The binder covers a patch of DNA polymerase V from Gammaproteobacteria where short strands, bearing leucine and isoleucine side chains, meet loops rich in polar and charged residues. It is a nanobody, whose three variable loops are called CDR1, CDR2 and CDR3, and residues are numbered sequentially along each chain, not by an antibody scheme. Every structure and outcome here is a prediction, and none rests on a binding measurement.

The target sequence, which may be only part of the protein: MQVTLLKPREALSYQPLPLYSSSVPAGFPSPADDYIEDSLDLNEYLIKHPSSTFFARASGLSMVNAGIMDNALLVVDRSIDPQHEDIVIAAVDGELTCKILDKQASVLRAANISFAPIPISEETDCIIQGVVTHVINKLCTRS

The starting nanobody: EVQLVESGGGVVQPGGSLRLSCVASRIDSGLGVMAWYRQTPGNQRDWLATIYWRDSTNYADSVKGRFTVSRDNAKNTVYLQMNSLRPEDTALYYCRDRLYNYWGQGTLVTVSS

Modelled complex:
């Protein structure tokens, strides 16, 4: 899966928005203040280490079975030490790609059986850029 | 940030043995894919050996059977055991973190006739 890097803005805004309880009753009118009102700021939620975090735009279908759709937005953290089965952004012969790190087979593999694994070998220049922590798929295309 | 420091180089007679060490600092979860290279003046660095997460290894033909790469994850250290050394093994030896492309400063091995 090819990716394009995006950089977070240097000055992250603080914008808490409501996080609603999943236990809001359906089919009966109730006051809005009957449910727990937490706040969530997506910058704080998604970006734990601002100096090591970047965004990537995914392209293609090689990771679809890992829940990464075409045109997904990825949150990537370079400070995380990659573990077996982590989804990583890697530069493979200079081209950025999104793959699963397979430490047991020493390969980068797709989440799609139609794509061959990329061996981590001396013949392939493979450099890990970071670990994907979150995916954001756009489901409604009208906005 | 990962720092790699090689040690164990020195002068040895042909046919002798030497063990190099590469200590990785500022690593939280152990070593990744580690490799050894060597370089003579005026030449590119030559790959020698790689050790992967499950301790599988791969060797260049020029050293296969003579050199052995191993590691101790508790000490964040990679070793290169060099046996049956030859004068052509004289070089500056480097370790590399393959996945993050970090290099050490090197340790000199001289095999004197």

Each mutant is built on the best design so far and compared with it. Substitutions are always in the binder.

The first mutant is A35P. Ala35, at the end of CDR1, only grazes the target's Glu122. My guess, from the prediction, is that A35P weakens binding. The mutant cannot be placed reliably on the target. So light a contact hardly explains the loss; more likely proline, with its constrained backbone and missing amide hydrogen, disturbs the nanobody's own structure. Ala35 stays.

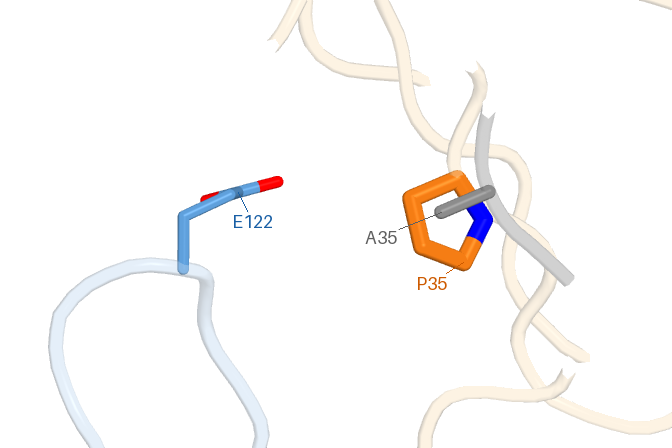
A35P beside the target's Glu122, with the old side chain gray, the new one orange and target residues blue, as in all the close-ups. In every panel, a dashed line is a polar contact in that particular model; the description keeps to bonds found in a majority of the models.

S29K changes a CDR1 serine that lies against the target's Asp81 and hydrogen-bonds to it. For S29K, predicted binding to the target is higher. The lysine gives up that hydrogen bond but makes one to the backbone of the target's Arg78, while resting along Asp81 and Pro82. Its length probably lets it reach farther across this loop, and a positive charge should be comfortable near an aspartate. Lys29 is carried forward.

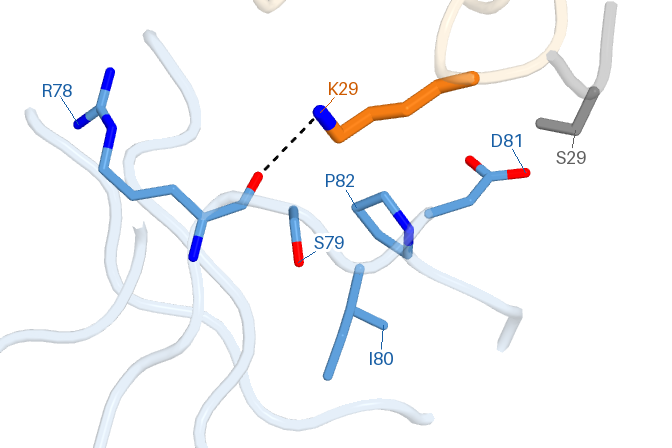
S29K with target residues Arg78 to Pro82, the old binder laid onto the new pose.

K29F/R96I replaces that lysine, with its hold on the target's Arg78, Asp81 and Pro82, along with Arg96 in CDR3, which just brushes the target's Asp125. Computationally, the binder carrying K29F/R96I binds far less well than the best design so far. No dependable pose emerges. Both substitutions remove a positive charge near an acidic target residue, so either could be responsible, and neither is kept.

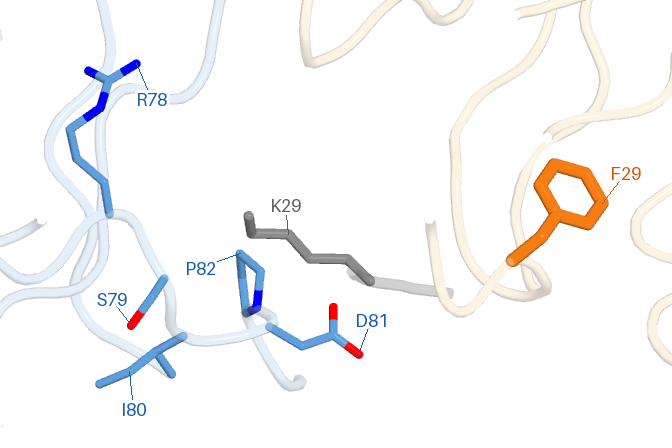
K29F with target residues Arg78 to Pro82, the mutant laid onto the earlier design's pose.

K29Y alters the same lysine alone, again where it hydrogen-bonds to the target's Arg78 backbone. Applied to the best design so far, K29Y is predicted to disfavor binding strongly. The model cannot settle on a bound arrangement. Since the starting serine does give a pose, loss of charge is unlikely to be the whole story; a broad, stiff ring may simply fit this loop poorly. Lys29 remains.

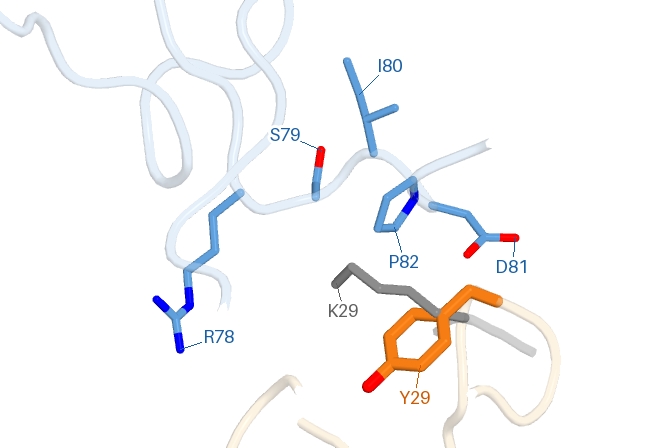
K29Y beside target residues Arg78 to Pro82.

R54M concerns a CDR2 arginine that leans on the target's Gln104. For R54M, the model expects binding to hold. Methionine makes only glancing contact with the target's Lys103 and Gln104, which suggests that neither the arginine's charge nor its close contact is essential. With nothing gained, Arg54 is retained.

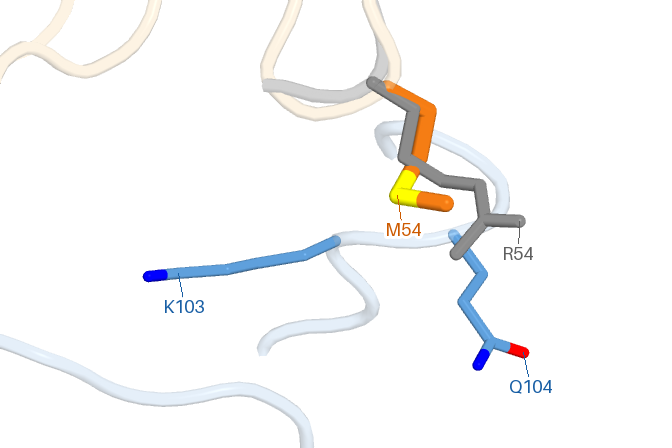
R54M near the target's Lys103 and Gln104.

R98G removes a CDR3 side chain that hydrogen-bonds to the target's backbone at Ser121 and Thr124. Going by the model, my guess is that R98G greatly weakens binding. There is no trustworthy pose to inspect. Glycine cannot replace the arginine's reach to those backbone groups, and it may also loosen CDR3. The substitution is dropped.

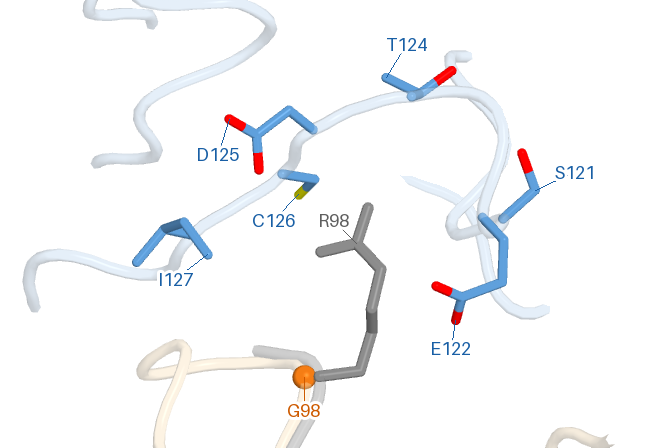
R98G with the target's Ser121, Glu122 and Thr124 to Ile127, the mutant laid onto the earlier design's pose.

R98N puts a small amide in place of the same arginine, the partner of the target's Ser121 and Thr124. For R98N, computed binding is much lower. Again the complex is too uncertain to read. Asparagine can donate hydrogen bonds, but it is short and neutral, so this acidic stretch of the target probably calls for length, positive charge or both. Arg98 stays.

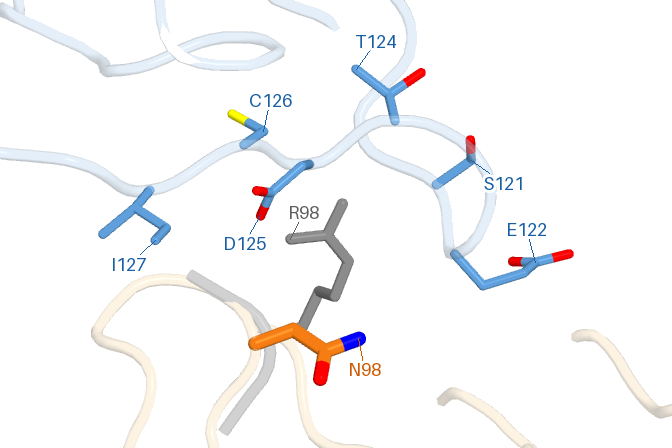
R98N with the target's Ser121, Glu122 and Thr124 to Ile127.

G30S adds a side chain to a CDR1 glycine that makes faint contact with the target's Asp81. Computationally, the binder carrying G30S compares favorably with the best design so far. Ser30 hydrogen-bonds to Asp81 through both its backbone and its hydroxyl. Elsewhere, the binder's Arg96 gains a salt bridge with the target's Asp125, while Lys29 loses contact with the target's Pro82. A small donor suits a carboxylate, and serine may also steady the loop, since it has less backbone freedom than glycine. Ser30 is carried forward.

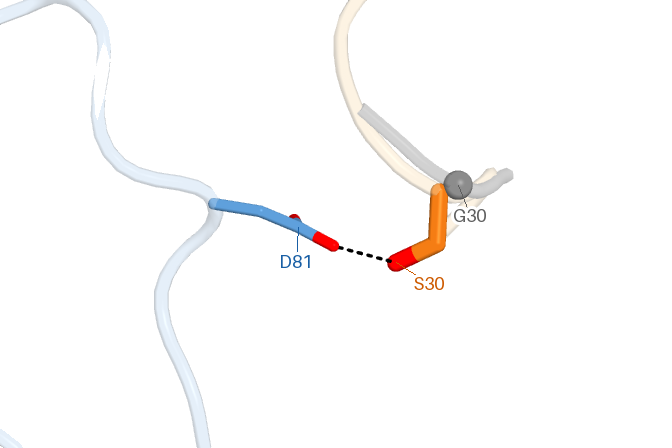
G30S beside the target's Asp81.

R98V/N101D changes two CDR3 residues: Arg98, bonded to the target's backbone at Ser121 and Thr124, and Asn101, which sits against the target's Ile127. Applied to the best design so far, R98V/N101D is expected to disfavor binding heavily. No credible pose is found. The earlier results at position 98 suggest that losing arginine could suffice, so this mutant says little about Asp101. Both are discarded.

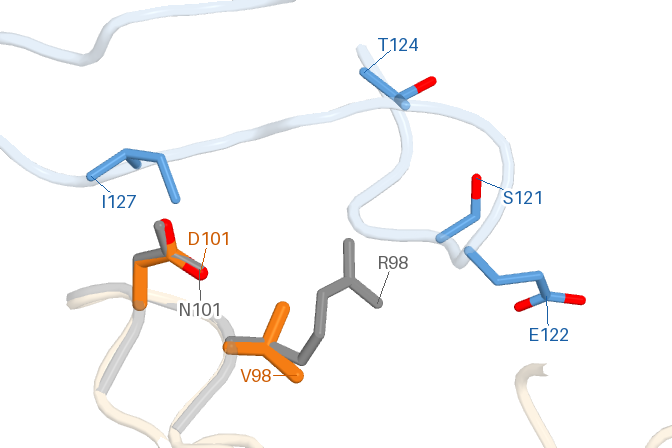
R98V/N101D with the target's Ser121, Glu122, Thr124 and Ile127, the mutant laid onto the earlier design's pose.

S30N/R98W replaces the serine that grips the target's Asp81 and the arginine that reaches its Ser121 and Thr124. For S30N/R98W, the model expects binding to fall sharply. The binder's placement becomes unreliable. Asparagine may crowd Asp81, and tryptophan brings bulk without positive charge, but their effects cannot be separated here. Neither is adopted.

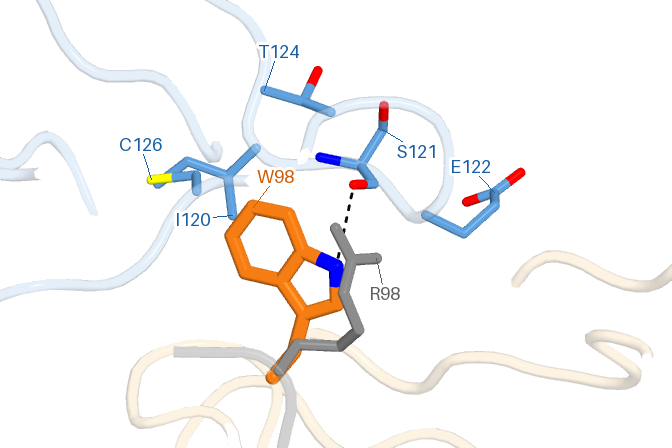
R98W with the target's Ile120, Ser121, Glu122, Thr124 and Cys126.

R54D reverses the charge of the CDR2 residue resting on the target's Gln104. My guess, on the computed evidence, is that R54D weakens binding. Aspartate scarcely reaches Gln104. Methionine also makes little contact yet carries no predicted penalty, so the likelier trouble is aspartate itself, perhaps its negative charge facing a largely acidic site. Arg54 stays.

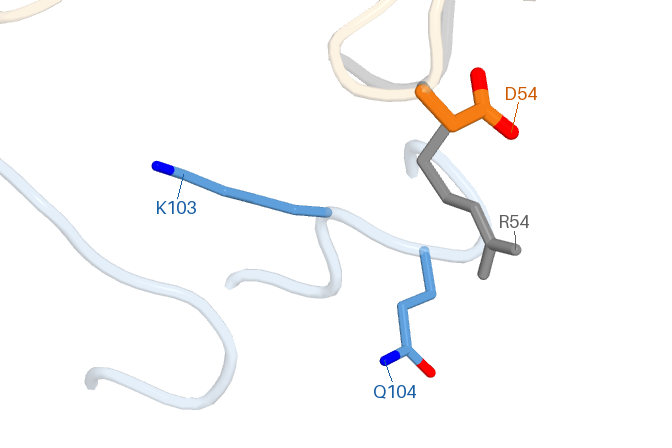
R54D near the target's Lys103 and Gln104.

K29Y/L99I pairs a change at Lys29, which meets the target's Arg78 and Asp81, with one in CDR3. There Leu99 nestles against the target's Ile120 and Ile128 and shares a backbone-to-backbone hydrogen bond with Ile128. For K29Y/L99I, predicted binding is far lower. Ile99 preserves the leucine's contacts, but Tyr29 loses Arg78 and only skims Asp81. The binder's Tyr100 gains a hydrogen bond to the target's Ile80 backbone, while its Tyr52 loses contact with the target's Ser106 and its bond to the Ile120 backbone. K29Y is already damaging alone, making it the likelier cause. The pair is rejected.

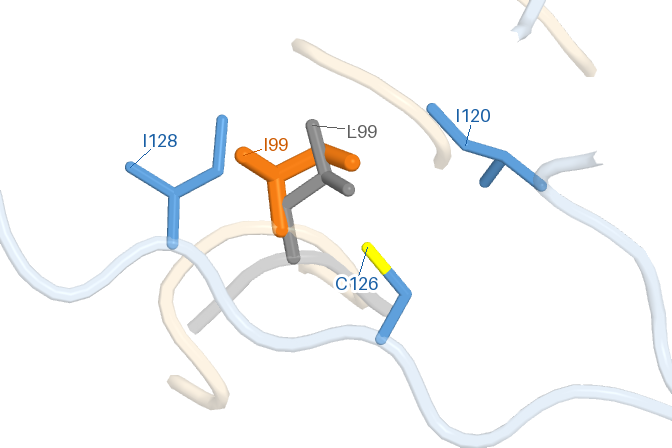
L99I with the target's Ile120, Cys126 and Ile128.

R98K/L99F changes adjacent CDR3 residues, the arginine bonded to the target's Ser121 and Thr124 and the leucine touching its Ile120 and Ile128. Computationally, the binder carrying R98K/L99F binds better than the best design so far. Lys98 keeps the bond to the Ser121 backbone, though not to Thr124. Phe99 retains its hold on Ile128, backbone bond included, and trades Ile120 for the target's Pro82 and Leu101. The binder's Lys29 now also touches the target's Ser79, and Tyr52 loses its bond to the Ile120 backbone. Plausibly lysine preserves length and charge while the ring covers the hydrophobic patch more fully, but neither can be credited alone. Both are carried forward.

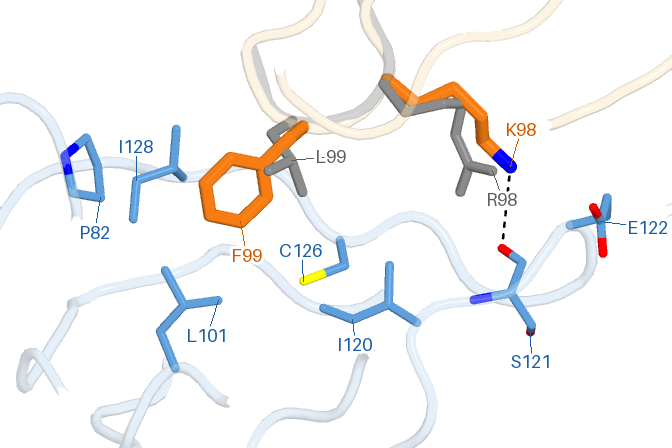
R98K/L99F with the target's Pro82, Leu101, Ile120, Ser121, Glu122, Cys126 and Ile128.

Y100R replaces the next CDR3 residue, a tyrosine lying against the target's Pro82 and Ile128. Applied to the best design so far, Y100R strongly disfavors binding in the model. It yields no convincing pose. Proline and isoleucine offer nonpolar surfaces that suit an aromatic face, and a charged arginine is probably a poor substitute, even with Asp81 nearby. Tyr100 remains.

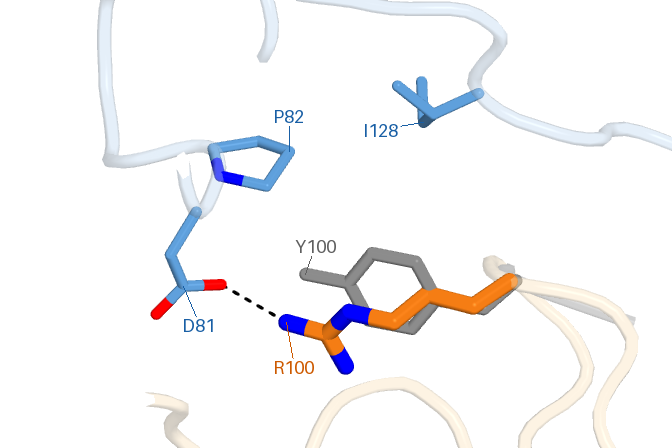
Y100R with the target's Asp81, Pro82 and Ile128.

K98W exchanges the lysine that hydrogen-bonds to the target's Ser121 backbone. For K98W, the model expects binding to drop steeply. The complex again lacks a reliable pose. With tryptophan now tested alone, size evidently does not stand in for a flexible, positively charged side chain, the feature that arginine and lysine share. Lys98 stays.

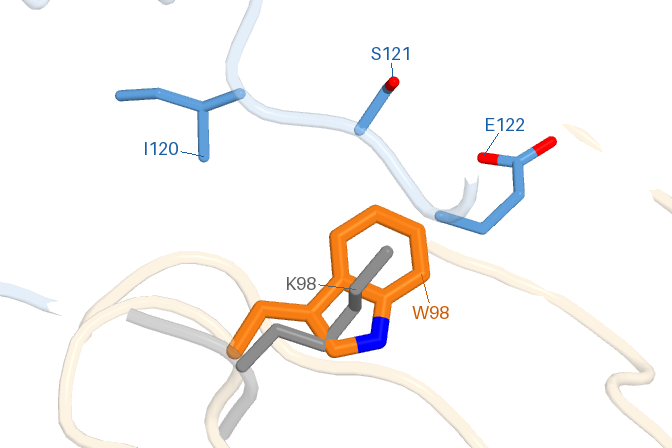
K98W with the target's Ile120, Ser121 and Glu122.

K29Y/F99T alters Lys29, which contacts the target's Arg78, Ser79 and Asp81, and Phe99, which spans its Pro82, Leu101 and Ile128. My guess from the prediction is that K29Y/F99T weakens binding severely. Tyr29 retains just a trace of contact with Asp81. Thr99 keeps Ile128 and the backbone bond but loses Pro82 and Leu101, while the binder's Lys98 gains a bond to the target's Thr124 backbone. The shrunken hydrophobic contact may contribute, although K29Y could explain the loss by itself. Neither is kept.

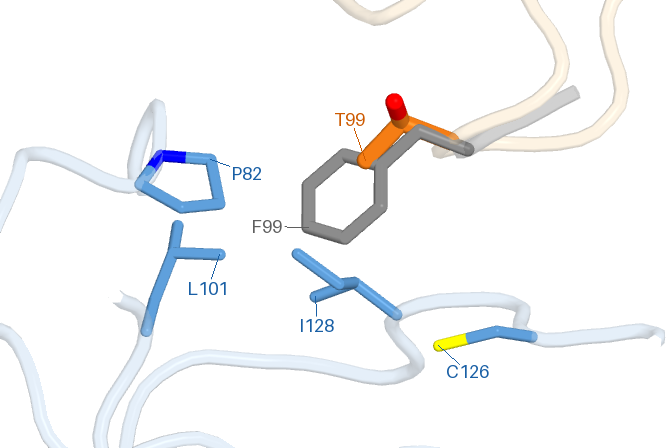
F99T with the target's Pro82, Leu101, Cys126 and Ile128.

N58V changes a CDR2 asparagine that has no consistent contact with the target. For N58V, predicted binding is steady. Valine lightly brushes the target's Glu122, and the binder's Tyr52 loses contact with the target's Ser106. Position 58 seems to lie at the rim, where a small nonpolar group has little to offer a glutamate. Asn58 is retained.

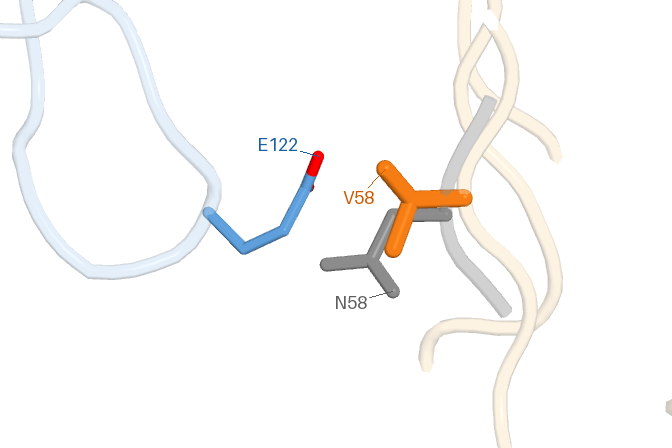
N58V near the target's Glu122.

K29V/N58R replaces both the lysine along the target's Arg78, Ser79 and Asp81 and that outlying asparagine. Computationally, the binder carrying K29V/N58R fares far worse than the best design so far. Its position on the target is unresolved. Valine cannot make lysine's side-chain hydrogen bond, which makes it a reasonable suspect, but arginine at position 58 is untested alone and may share the blame. Both are dropped.

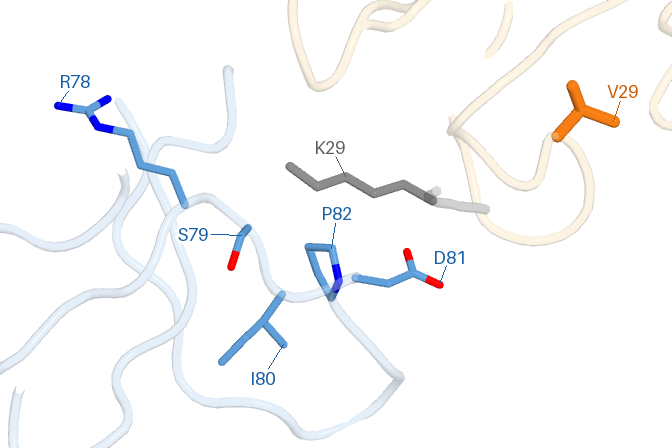
K29V with target residues Arg78 to Pro82, the mutant laid onto the earlier design's pose.

The best design overall carries S29K/G30S/R98K/L99F. It is predicted to bind far better than the starting nanobody, although its modelled interface is only moderately certain.

Its sequence is: EVQLVESGGGVVQPGGSLRLSCVASRIDKSLGVMAWYRQTPGNQRDWLATIYWRDSTNYADSVKGRFTVSRDNAKNTVYLQMNSLRPEDTALYYCRDKFYNYWGQGTLVTVSS

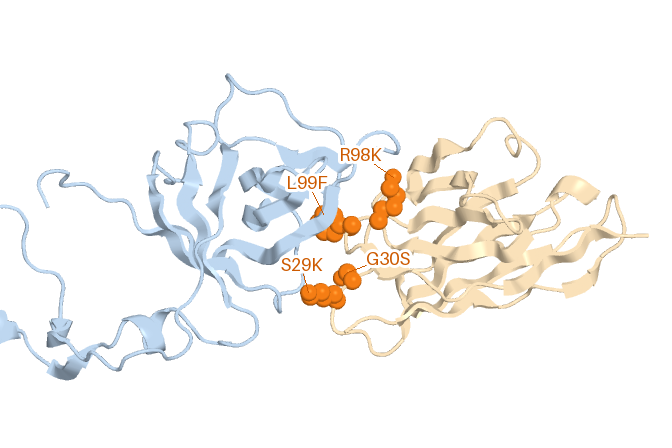
The whole final complex, with the target pale blue, the binder pale orange and the side chains that differ from the start as orange spheres.

The predictions favor a binder that covers this target's hydrophobic strand residues and supplies hydrogen-bond donors to the acidic loops on either side. For the target's Arg78 to Asp81 loop, they favor a long, flexible lysine at binder position 29 and a small serine donor at 30. For the loop around the target's Ser121, they favor lysine or arginine at 98. Between these, phenylalanine at 99, adopted together with Lys98, and tyrosine at 100 cover the target's Pro82 and Ile128, with Phe99 also reaching Leu101 and pairing its backbone with Ile128.

Other binder residues contribute contacts but are never tested alone: Trp47 and Thr50 meet the target's Glu122, Tyr52 its Ser106 and Ser121, Trp53 its Leu101, Lys103, Ser106 and Ile120, and Asn101 its Ile127. Binder positions 54 and 58 look more forgiving, accepting methionine and valine respectively without predicted gain. The predictions argue against tyrosine at 29, with phenylalanine and valine also suspect, and against proline at 35, aspartate at 54, arginine at 100, and every uncharged residue tried at 98.